The target is ribosome-binding factor A, a bacterial protein that helps the small ribosomal subunit mature.

Target sequence: MKRGFDRTQRVADLLQKALAQLLLQDMTDDRFRLVTVTGVSVTRDLSYAKVYVSVLMDENAKIKDTVLALNRAAKSLRYHLAREVDLRVVPELKFVYDESTAHGFRISQLIDSAVKKEKKS

The site spans helices, strands and loops of the target. Lys17, Ala20, Gln21 and Leu24 lie on one helix, and Gly104, Ile107, Leu110 and Ile111 on another. Val35 to Thr38 run along a strand, just after Arg33 and the loop residue Leu34, and a separate loop carries Leu56 and Asp58.

The starting binder is a helical minibinder of 64 residues: MKEEVKEFERLHRKFVKSGGSPEGERELIELLRRVEEKGKSDPEARRYYEEMYAMFLNALLAFQ

Folding the sequences together gives this model.
């Protein structure tokens, strides 16, 4: 049965977009300036969200400190999300460092996206 | 790679402040192209490219 599959993915996508917006809006907080949300995984009951992040830094200690700071801010981030997303209950957030070493991205994919230039959603 | 990272930080911040302007987008793509080329022969540059690419996509998602 796939009835819950689409809903959890849709919530994950919604949270990923909202978190990206929220972290970018808080640009005065230098700790989060170089953070990317690379994925969100939500439990079936929508009570917890694992938020995968990467950080543009070359020192593991600084990466670890950034993830720790995100988790310290998790309750605050969740409250701000509740104002931005149309969900009855926003999942509790847990930030984890994305351990993947390669994404396979090609610059040609960016050029194609820029040329198409999507309108405001 | 320190120079490219600093340039990326500046261009990314500029792009975000503009709300995803086409000019900012073009500047970031141009830098990413240069870092991708370096990454063909330098694993460190390849890692930075992947991270920069992910940051750029994240910003595009935020401004949809």
């Amino acid at each position: 049965m796939k009835r819950g599959f689409d809903r959890t993915q849709r919530v994950a996508d919604l949270l990923q977009k909202a978190l990206a917006q929220l972290l970018l809006q808080d640009m005065t907080d230098d700790r989060f300036r170089l953070v990317t949300v690379t994925g969100v995984s939500v439990t079936r009951d929508l009570s917890y969200a694992k938020v995968y992040v990467s950080v543009l830094m070359d020192e593991n200690a600084k990466i670890k400190d950034t993830v720790l700071a995100l988790n310290r801010a998790a309750k605050s981030l969740r409250y701000h999300l509740a104002r931005e997303v149309d969900l009855r209950v926003v999942p509790e957030l847990k930030f984890v460092y994305d351990e993947s070493t390669a994404h396979g991205f090609r610059i040609s994919q960016l050029i194609d996206s820029a040329v198409k230039k999507e309108k405001k959603s | 790679m320190k120079e490219e990272v600093k340039e990326f930080e500046r261009l990314h911040r500029k792009f975000v402040k503009s709300g995803g302007s086409p000019e900012g987008e073009r500047e970031l793509i141009e830098l990413l192209r240069r870092v991708e080329e370096k990454g063909k022969s330098d694993p460190e540059a390849r890692r930075y490219y992947e991270e920069m690419y992910a940051m750029f996509l994240n910003a595009l998602l935020a401004f949809q």

Every structure and outcome here is a computed prediction, unconfirmed by experiment.

Step 1 applies R13A/E36D/Y48F/E50Q across the binder's three helices. The starting design has no reliable placement on the target, so the old residues have no assignable contacts. When these edits are introduced, predicted binding declines. The variant is also unplaced, and the loss cannot be traced to any one edit. The starting design stays.

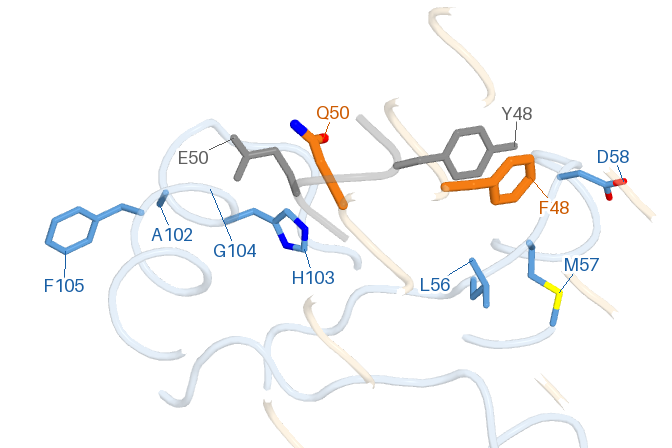
E50Q and Y48F near target Leu56, Asp58, Ala102 and Phe105, with old side chains in gray, new ones in orange and target residues in blue. Throughout, dashed lines are the polar contacts of just the one model drawn; a bond that most other predictions lack is treated as absent in the text.

Step 2 makes A54L in helix 3, where the alanine has no defined partner. The thing to know about A54L is that it leaves the predicted interaction about the same. The larger hydrophobic side chain is not enough to settle the binder on the target, and it is not kept.

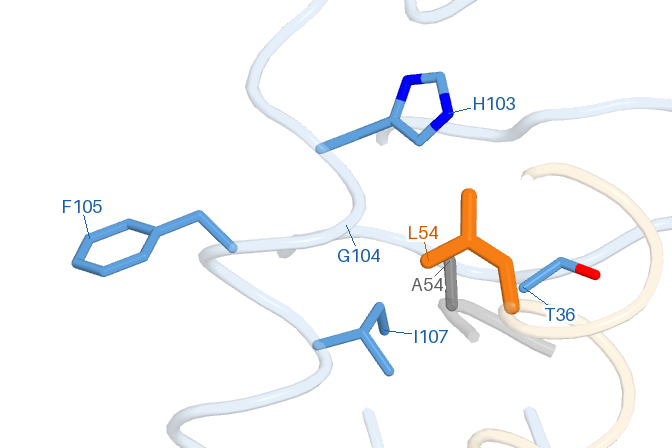
A54L with target Thr36, Gly104, Phe105 and Ile107.

Step 3 reverses a charge in helix 2 with E36R, replacing a glutamate whose contacts are unknown. The computed interface is likely worse than that of the best design so far. The binder's position remains uncertain, so contacts offer no explanation, and Glu36 stays.

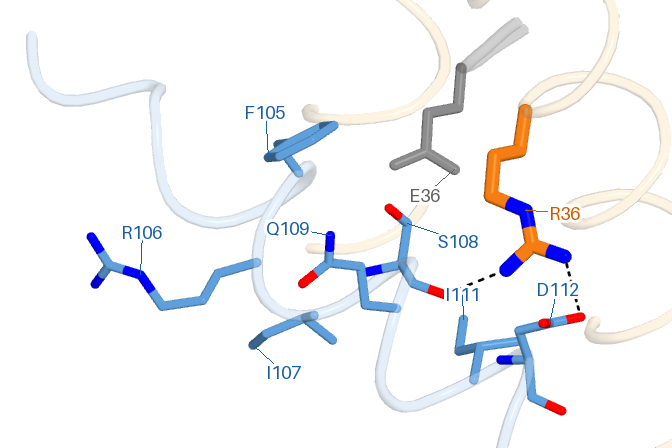
E36R with target Arg106, Ile107, Ile111 and Asp112.

Step 4 tries A62I near the end of helix 3, again at a residue without established contacts. As far as predicted binding goes, A62I is about neutral. The branched side chain brings no dependable docking, and the alanine is retained.

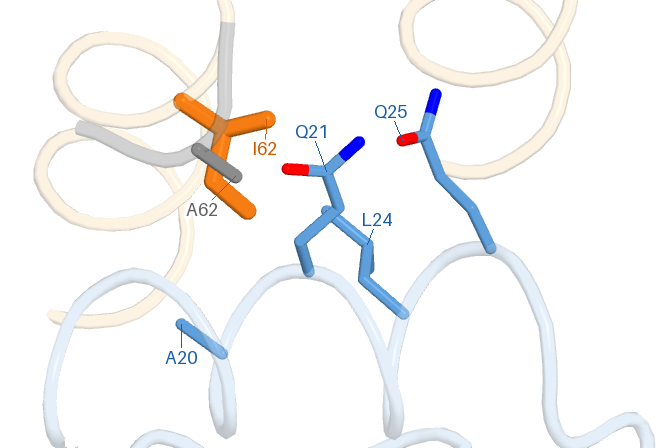
A62I with target Ala20, Gln21, Leu24 and Gln25.

Step 5 makes V16M in helix 1, where the valine cannot be matched to a target residue. When this edit enters the best design so far, modelled binding falls. The longer, more flexible methionine has no trustworthy contacts to show why, and it is dropped.

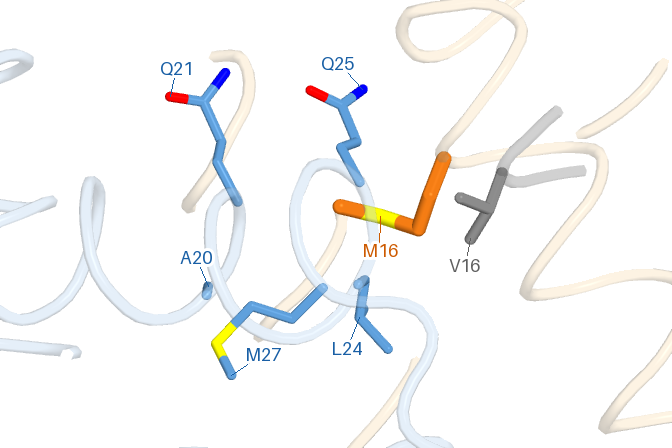
V16M with target Gln21, Leu24 and Met27.

Step 6 is A59W, exchanging a helix 3 alanine of undetermined contacts for a large aromatic residue. The point to note is that it weakens the predicted interaction. Added bulk fails to anchor the binder, and the cause of the decline is unresolved. Ala59 stays.

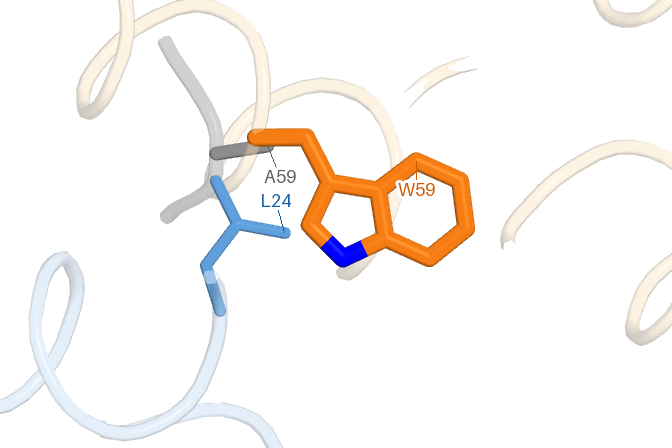
A59W with target Leu24.

Step 7 tests N58T in helix 3, where the asparagine has no clear partner. The computed interface is likely poorer than that of the best design so far. Threonine trades the amide for a shorter, branched side chain, but with no settled complex its effect cannot be located. The edit is discarded.

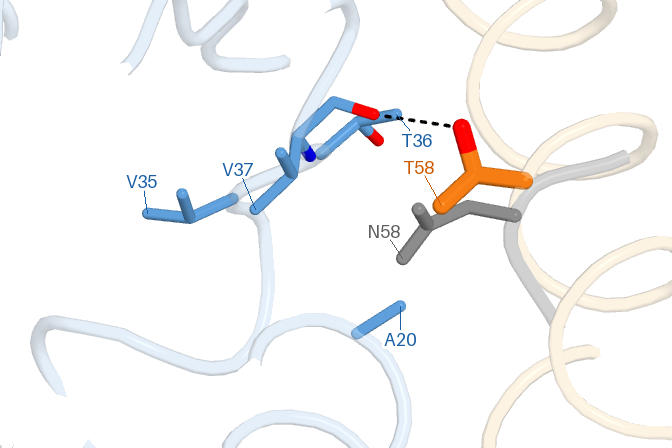
N58T with target Ala20, Val35, Thr36 and Val37.

Step 8 makes H12R in helix 1, at a histidine whose contacts are likewise undefined. For predicted binding, H12R is detrimental. The binder still lacks a reliable orientation, leaving no structural explanation, and the starting design stands.

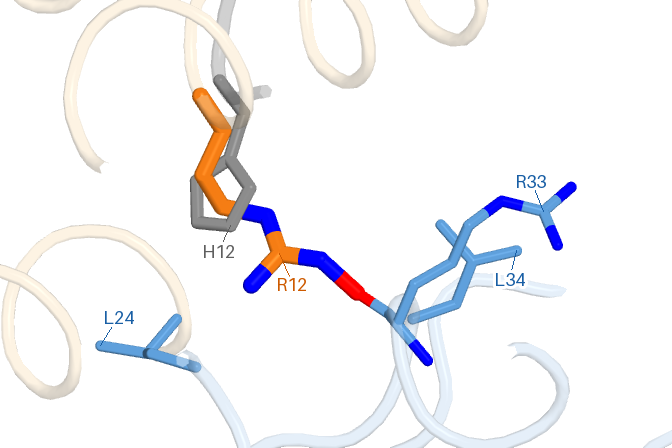
H12R with target Leu24, Arg33 and Leu34.

Step 9 tries E51L in helix 3, where the glutamate has no assignable contact. When it is introduced, predicted binding improves. The binder now takes a definite position, with its Leu51 against target Leu56. A nonpolar side chain probably suits this leucine better than a carboxylate, which is costly to remove from water. E51L is carried forward.

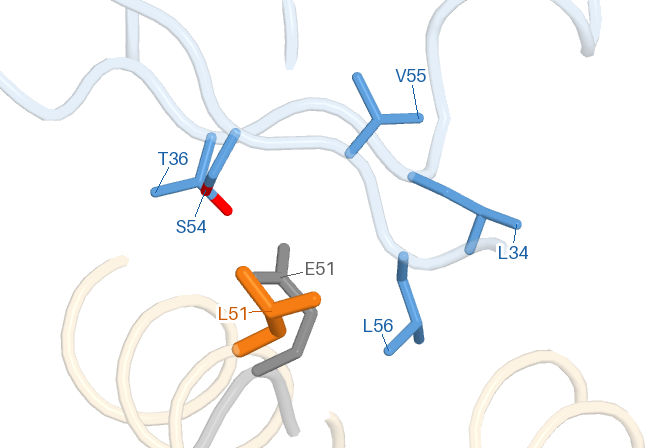
E51L with target Leu34, Thr36, Ser54 and Leu56.

Step 10 makes V5F in helix 1, where the valine also rests against target Leu56. The thing to know about V5F is that it greatly weakens the predicted interaction. The binder loses its defined placement. The ring may be too large for the space beside Leu56, disturbing either the interface or the binder's own helices. Val5 stays.

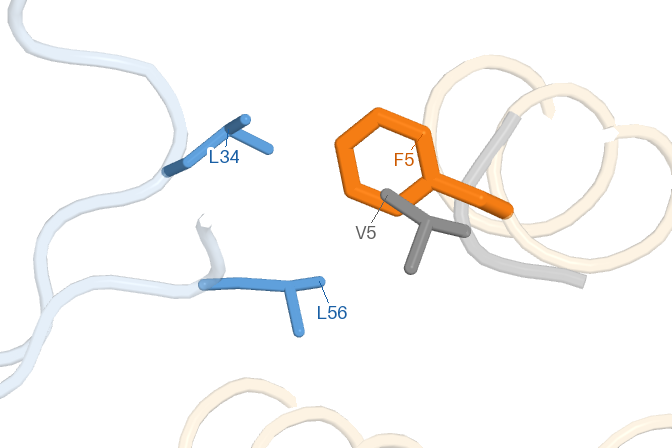
V5F with target Leu34 and Leu56.

Step 11 shortens the binder's terminal residue with Q64S. The glutamine makes no lasting contact with the target. The computed interface is likely better than that of the best design so far. Ser64 forms a backbone hydrogen bond with target Lys17, while binder Leu61 meets target Gln16 and binder Ala62 meets target Ala20. Elsewhere, binder Arg13 loses its salt bridge to target Asp30 and its packing with Arg33, and binder Met52 leaves target Leu56. A small terminal residue may let the end of helix 3 lie closer to the target. Q64S is kept.

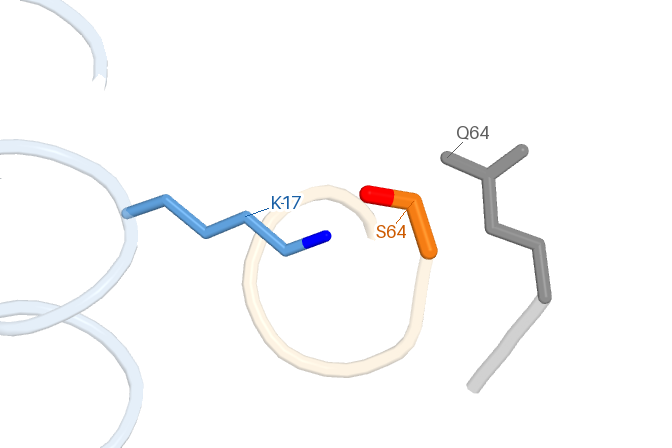
Q64S with target Lys17.

Step 12 combines V5E/R13V/E50I/L51Q. Binder Val5 and Leu51 both touch target Leu56, binder Arg13 sits near the similarly charged target Arg33, and binder Glu50 lies against target Ala102. As far as predicted binding goes, the set is strongly detrimental. No reliable docking survives. Making two partners of Leu56 polar is a plausible cause, although the edits are not separated. None is kept.

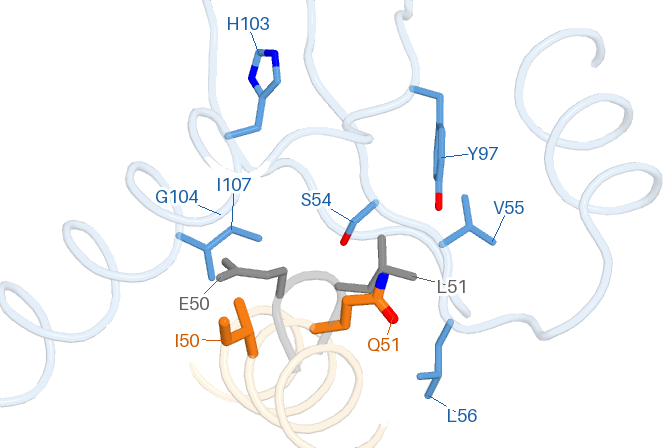
E50I and L51Q with target Ser54, Leu56, Tyr97 and Gly104.

Step 13 combines E9I/R13D/A54L/F63L. Binder Glu9 forms a salt bridge with target Arg33 and touches Leu34, and binder Arg13 is still close to that arginine. Binder Ala54 only grazes target Thr36 and Phe105, and binder Phe63 has no consistent contact. When the set enters the best design so far, predicted binding improves.

Ile9 keeps the contact with target Leu34, and Asp13 takes over the salt bridge to Arg33. Leu54 only brushes the target around Thr36 and Gly104, and Leu63 finds no steady partner. The binder shifts, bringing its Met52 back to target Leu56 and its Leu57 onto target Ile111, while its helix 2 residues Ile29, Leu32 and Glu36 release target Ile107. Turning repulsion into attraction at Arg33 and giving Leu34 a nonpolar neighbor may both help, but no single edit can take the credit. All four are carried forward.

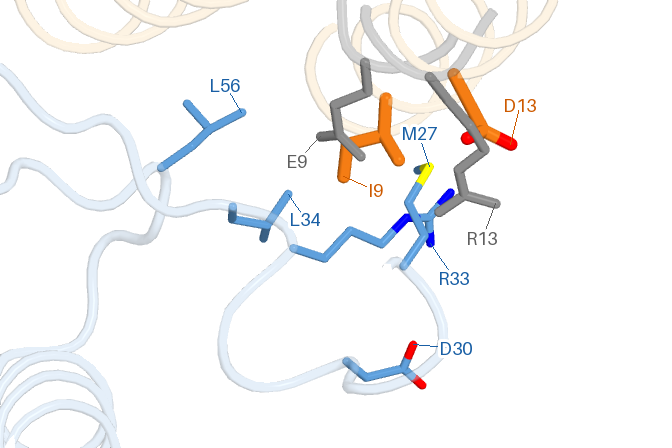
E9I and R13D with target Asp30, Arg33 and Leu34.

Step 14 makes L51E, restoring the original glutamate where the leucine touches target Leu56. What matters about L51E is that it weakens the predicted interaction. Glu51 still lies against Leu56, and binder Ser64 gains a hydrogen bond to target Lys17. Together with step 9, this suggests that touching Leu56 is not sufficient and that the side chain's nonpolar character counts. Leu51 stays.

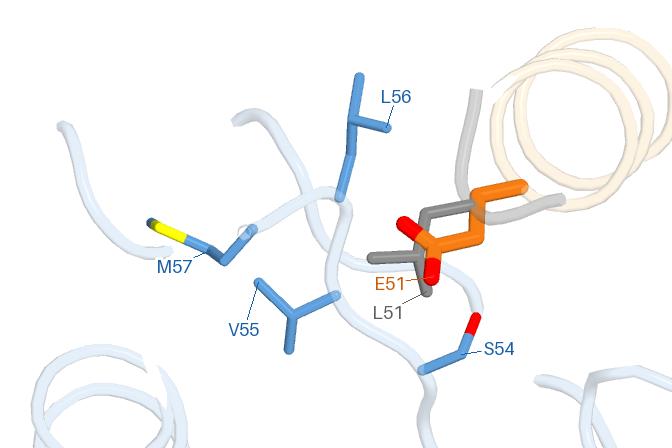
L51E with target Ser54, Val55, Leu56 and Met57.

Step 15 tries S64N. In the best design so far, the serine only skims target Lys17 and Ala114. The computed interface with asparagine is likely worse. Asn64 reaches target Val115, so the contacts alone do not explain the decline. Since serine also outranks glutamine, a small side chain may simply fit this end better. Ser64 stays.

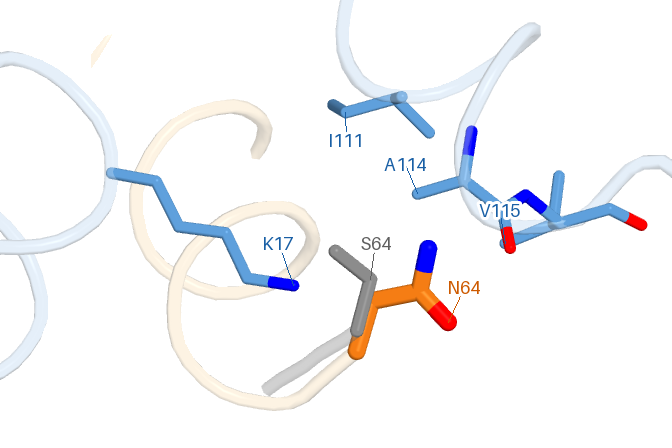
S64N with target Lys17, Ile111, Ala114 and Val115.

Step 16 makes L61Y in helix 3, where the leucine nestles among target Lys17, Ile107, Leu110 and Ile111. In terms of modelled binding, L61Y is detrimental. Tyr61 touches target Gln16 and Lys17 but gives up the hydrophobic partners, and new packing of binder Leu54 against target Thr36 and Thr38 does not compensate. The larger ring with its polar tip probably fits that aliphatic patch poorly. Leu61 stays.

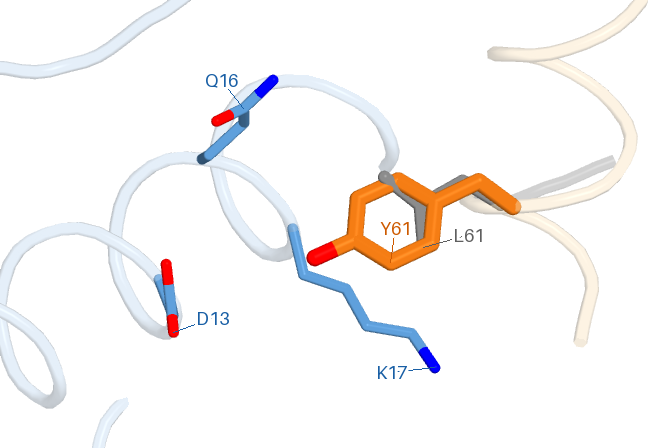
L61Y with target Asp13, Gln16 and Lys17, the old binder superimposed on the new pose.

Step 17 combines F8L/M52Y/N58V/S64Q. Binder Phe8 and Met52 both contact target Leu56, binder Asn58 rests on target Thr36, and binder Ser64 lightly touches target Lys17 and Ala114. When these edits are introduced, predicted binding declines sharply. The binder can no longer be placed with confidence. Reshaping the cluster around Leu56 may contribute, as may losing the amide at position 58 or enlarging residue 64, but their shares are unknown. The set is discarded.

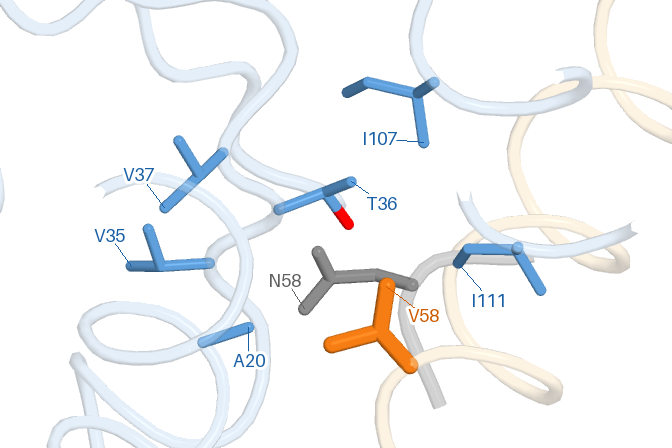
N58V with target Ala20, Val35, Thr36 and Val37.

Step 18 makes N58Q, adding a methylene to the side chain that rests on target Thr36. The thing to know about N58Q is that it strengthens the predicted interaction. Gln58 keeps that contact, reaches target Ala20 and hydrogen bonds to the backbone of target Val35 and Val37. Binder Leu54 also settles against Thr36. The extra length probably brings the amide, which can both donate and accept hydrogen bonds, within reach of the strand. The shorter threonine of step 7 would lack that reach, though it is tested in a different background. N58Q is kept.

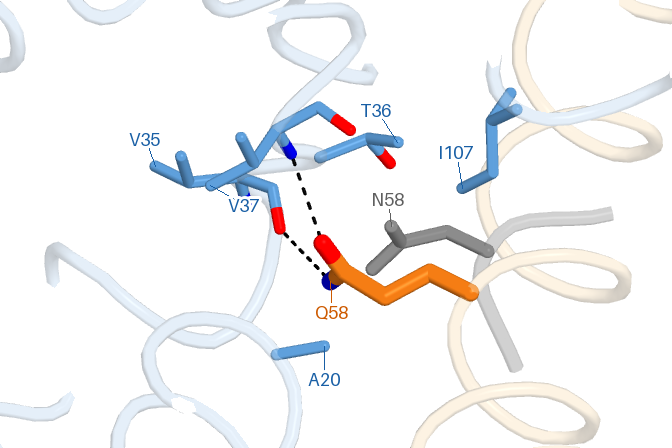
N58Q with target Ala20, Val35, Thr36 and Val37.

The best design overall carries E9I/R13D/E51L/A54L/N58Q/F63L/Q64S. Its predicted binding is far better than that of the start, and its interface is modelled with confidence.

Final sequence: MKEEVKEFIRLHDKFVKSGGSPEGERELIELLRRVEEKGKSDPEARRYYELMYLMFLQALLALS

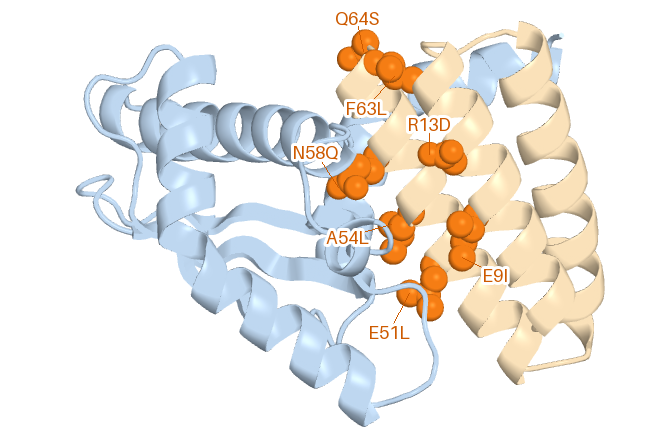
The whole final complex, with the target in pale blue, the binder in pale orange and the side chains that differ from the start as orange spheres.

The predictions favor a binder that uses helices 1 and 3 to surround target Leu56 with hydrophobic side chains, here Val5, Phe8, Tyr48, Leu51, Met52 and Met55. Leucine at 51 has the clearest support, and Tyr48 adds a hydrogen bond to target Asp58. Binder Ile9 against target Leu34 and an acidic residue at 13 near target Arg33 are favored only as part of a group of edits.

Farther along helix 3, the predictions favor glutamine at 58 to bond with the target's strand backbone, and leucine at 61 to fit against target Leu110 and Ile111. Binder Leu57 and Leu60 also cover Ile111, while binder Val16 and Ala62 meet target Leu24. A small serine at 64 suits the terminus beside target Lys17.

The predictions argue against glutamate at binder position 51, phenylalanine at 5, tyrosine at 61, threonine at 58 and amide side chains at 64. Combinations that alter several of the residues around target Leu56 at once fare especially poorly.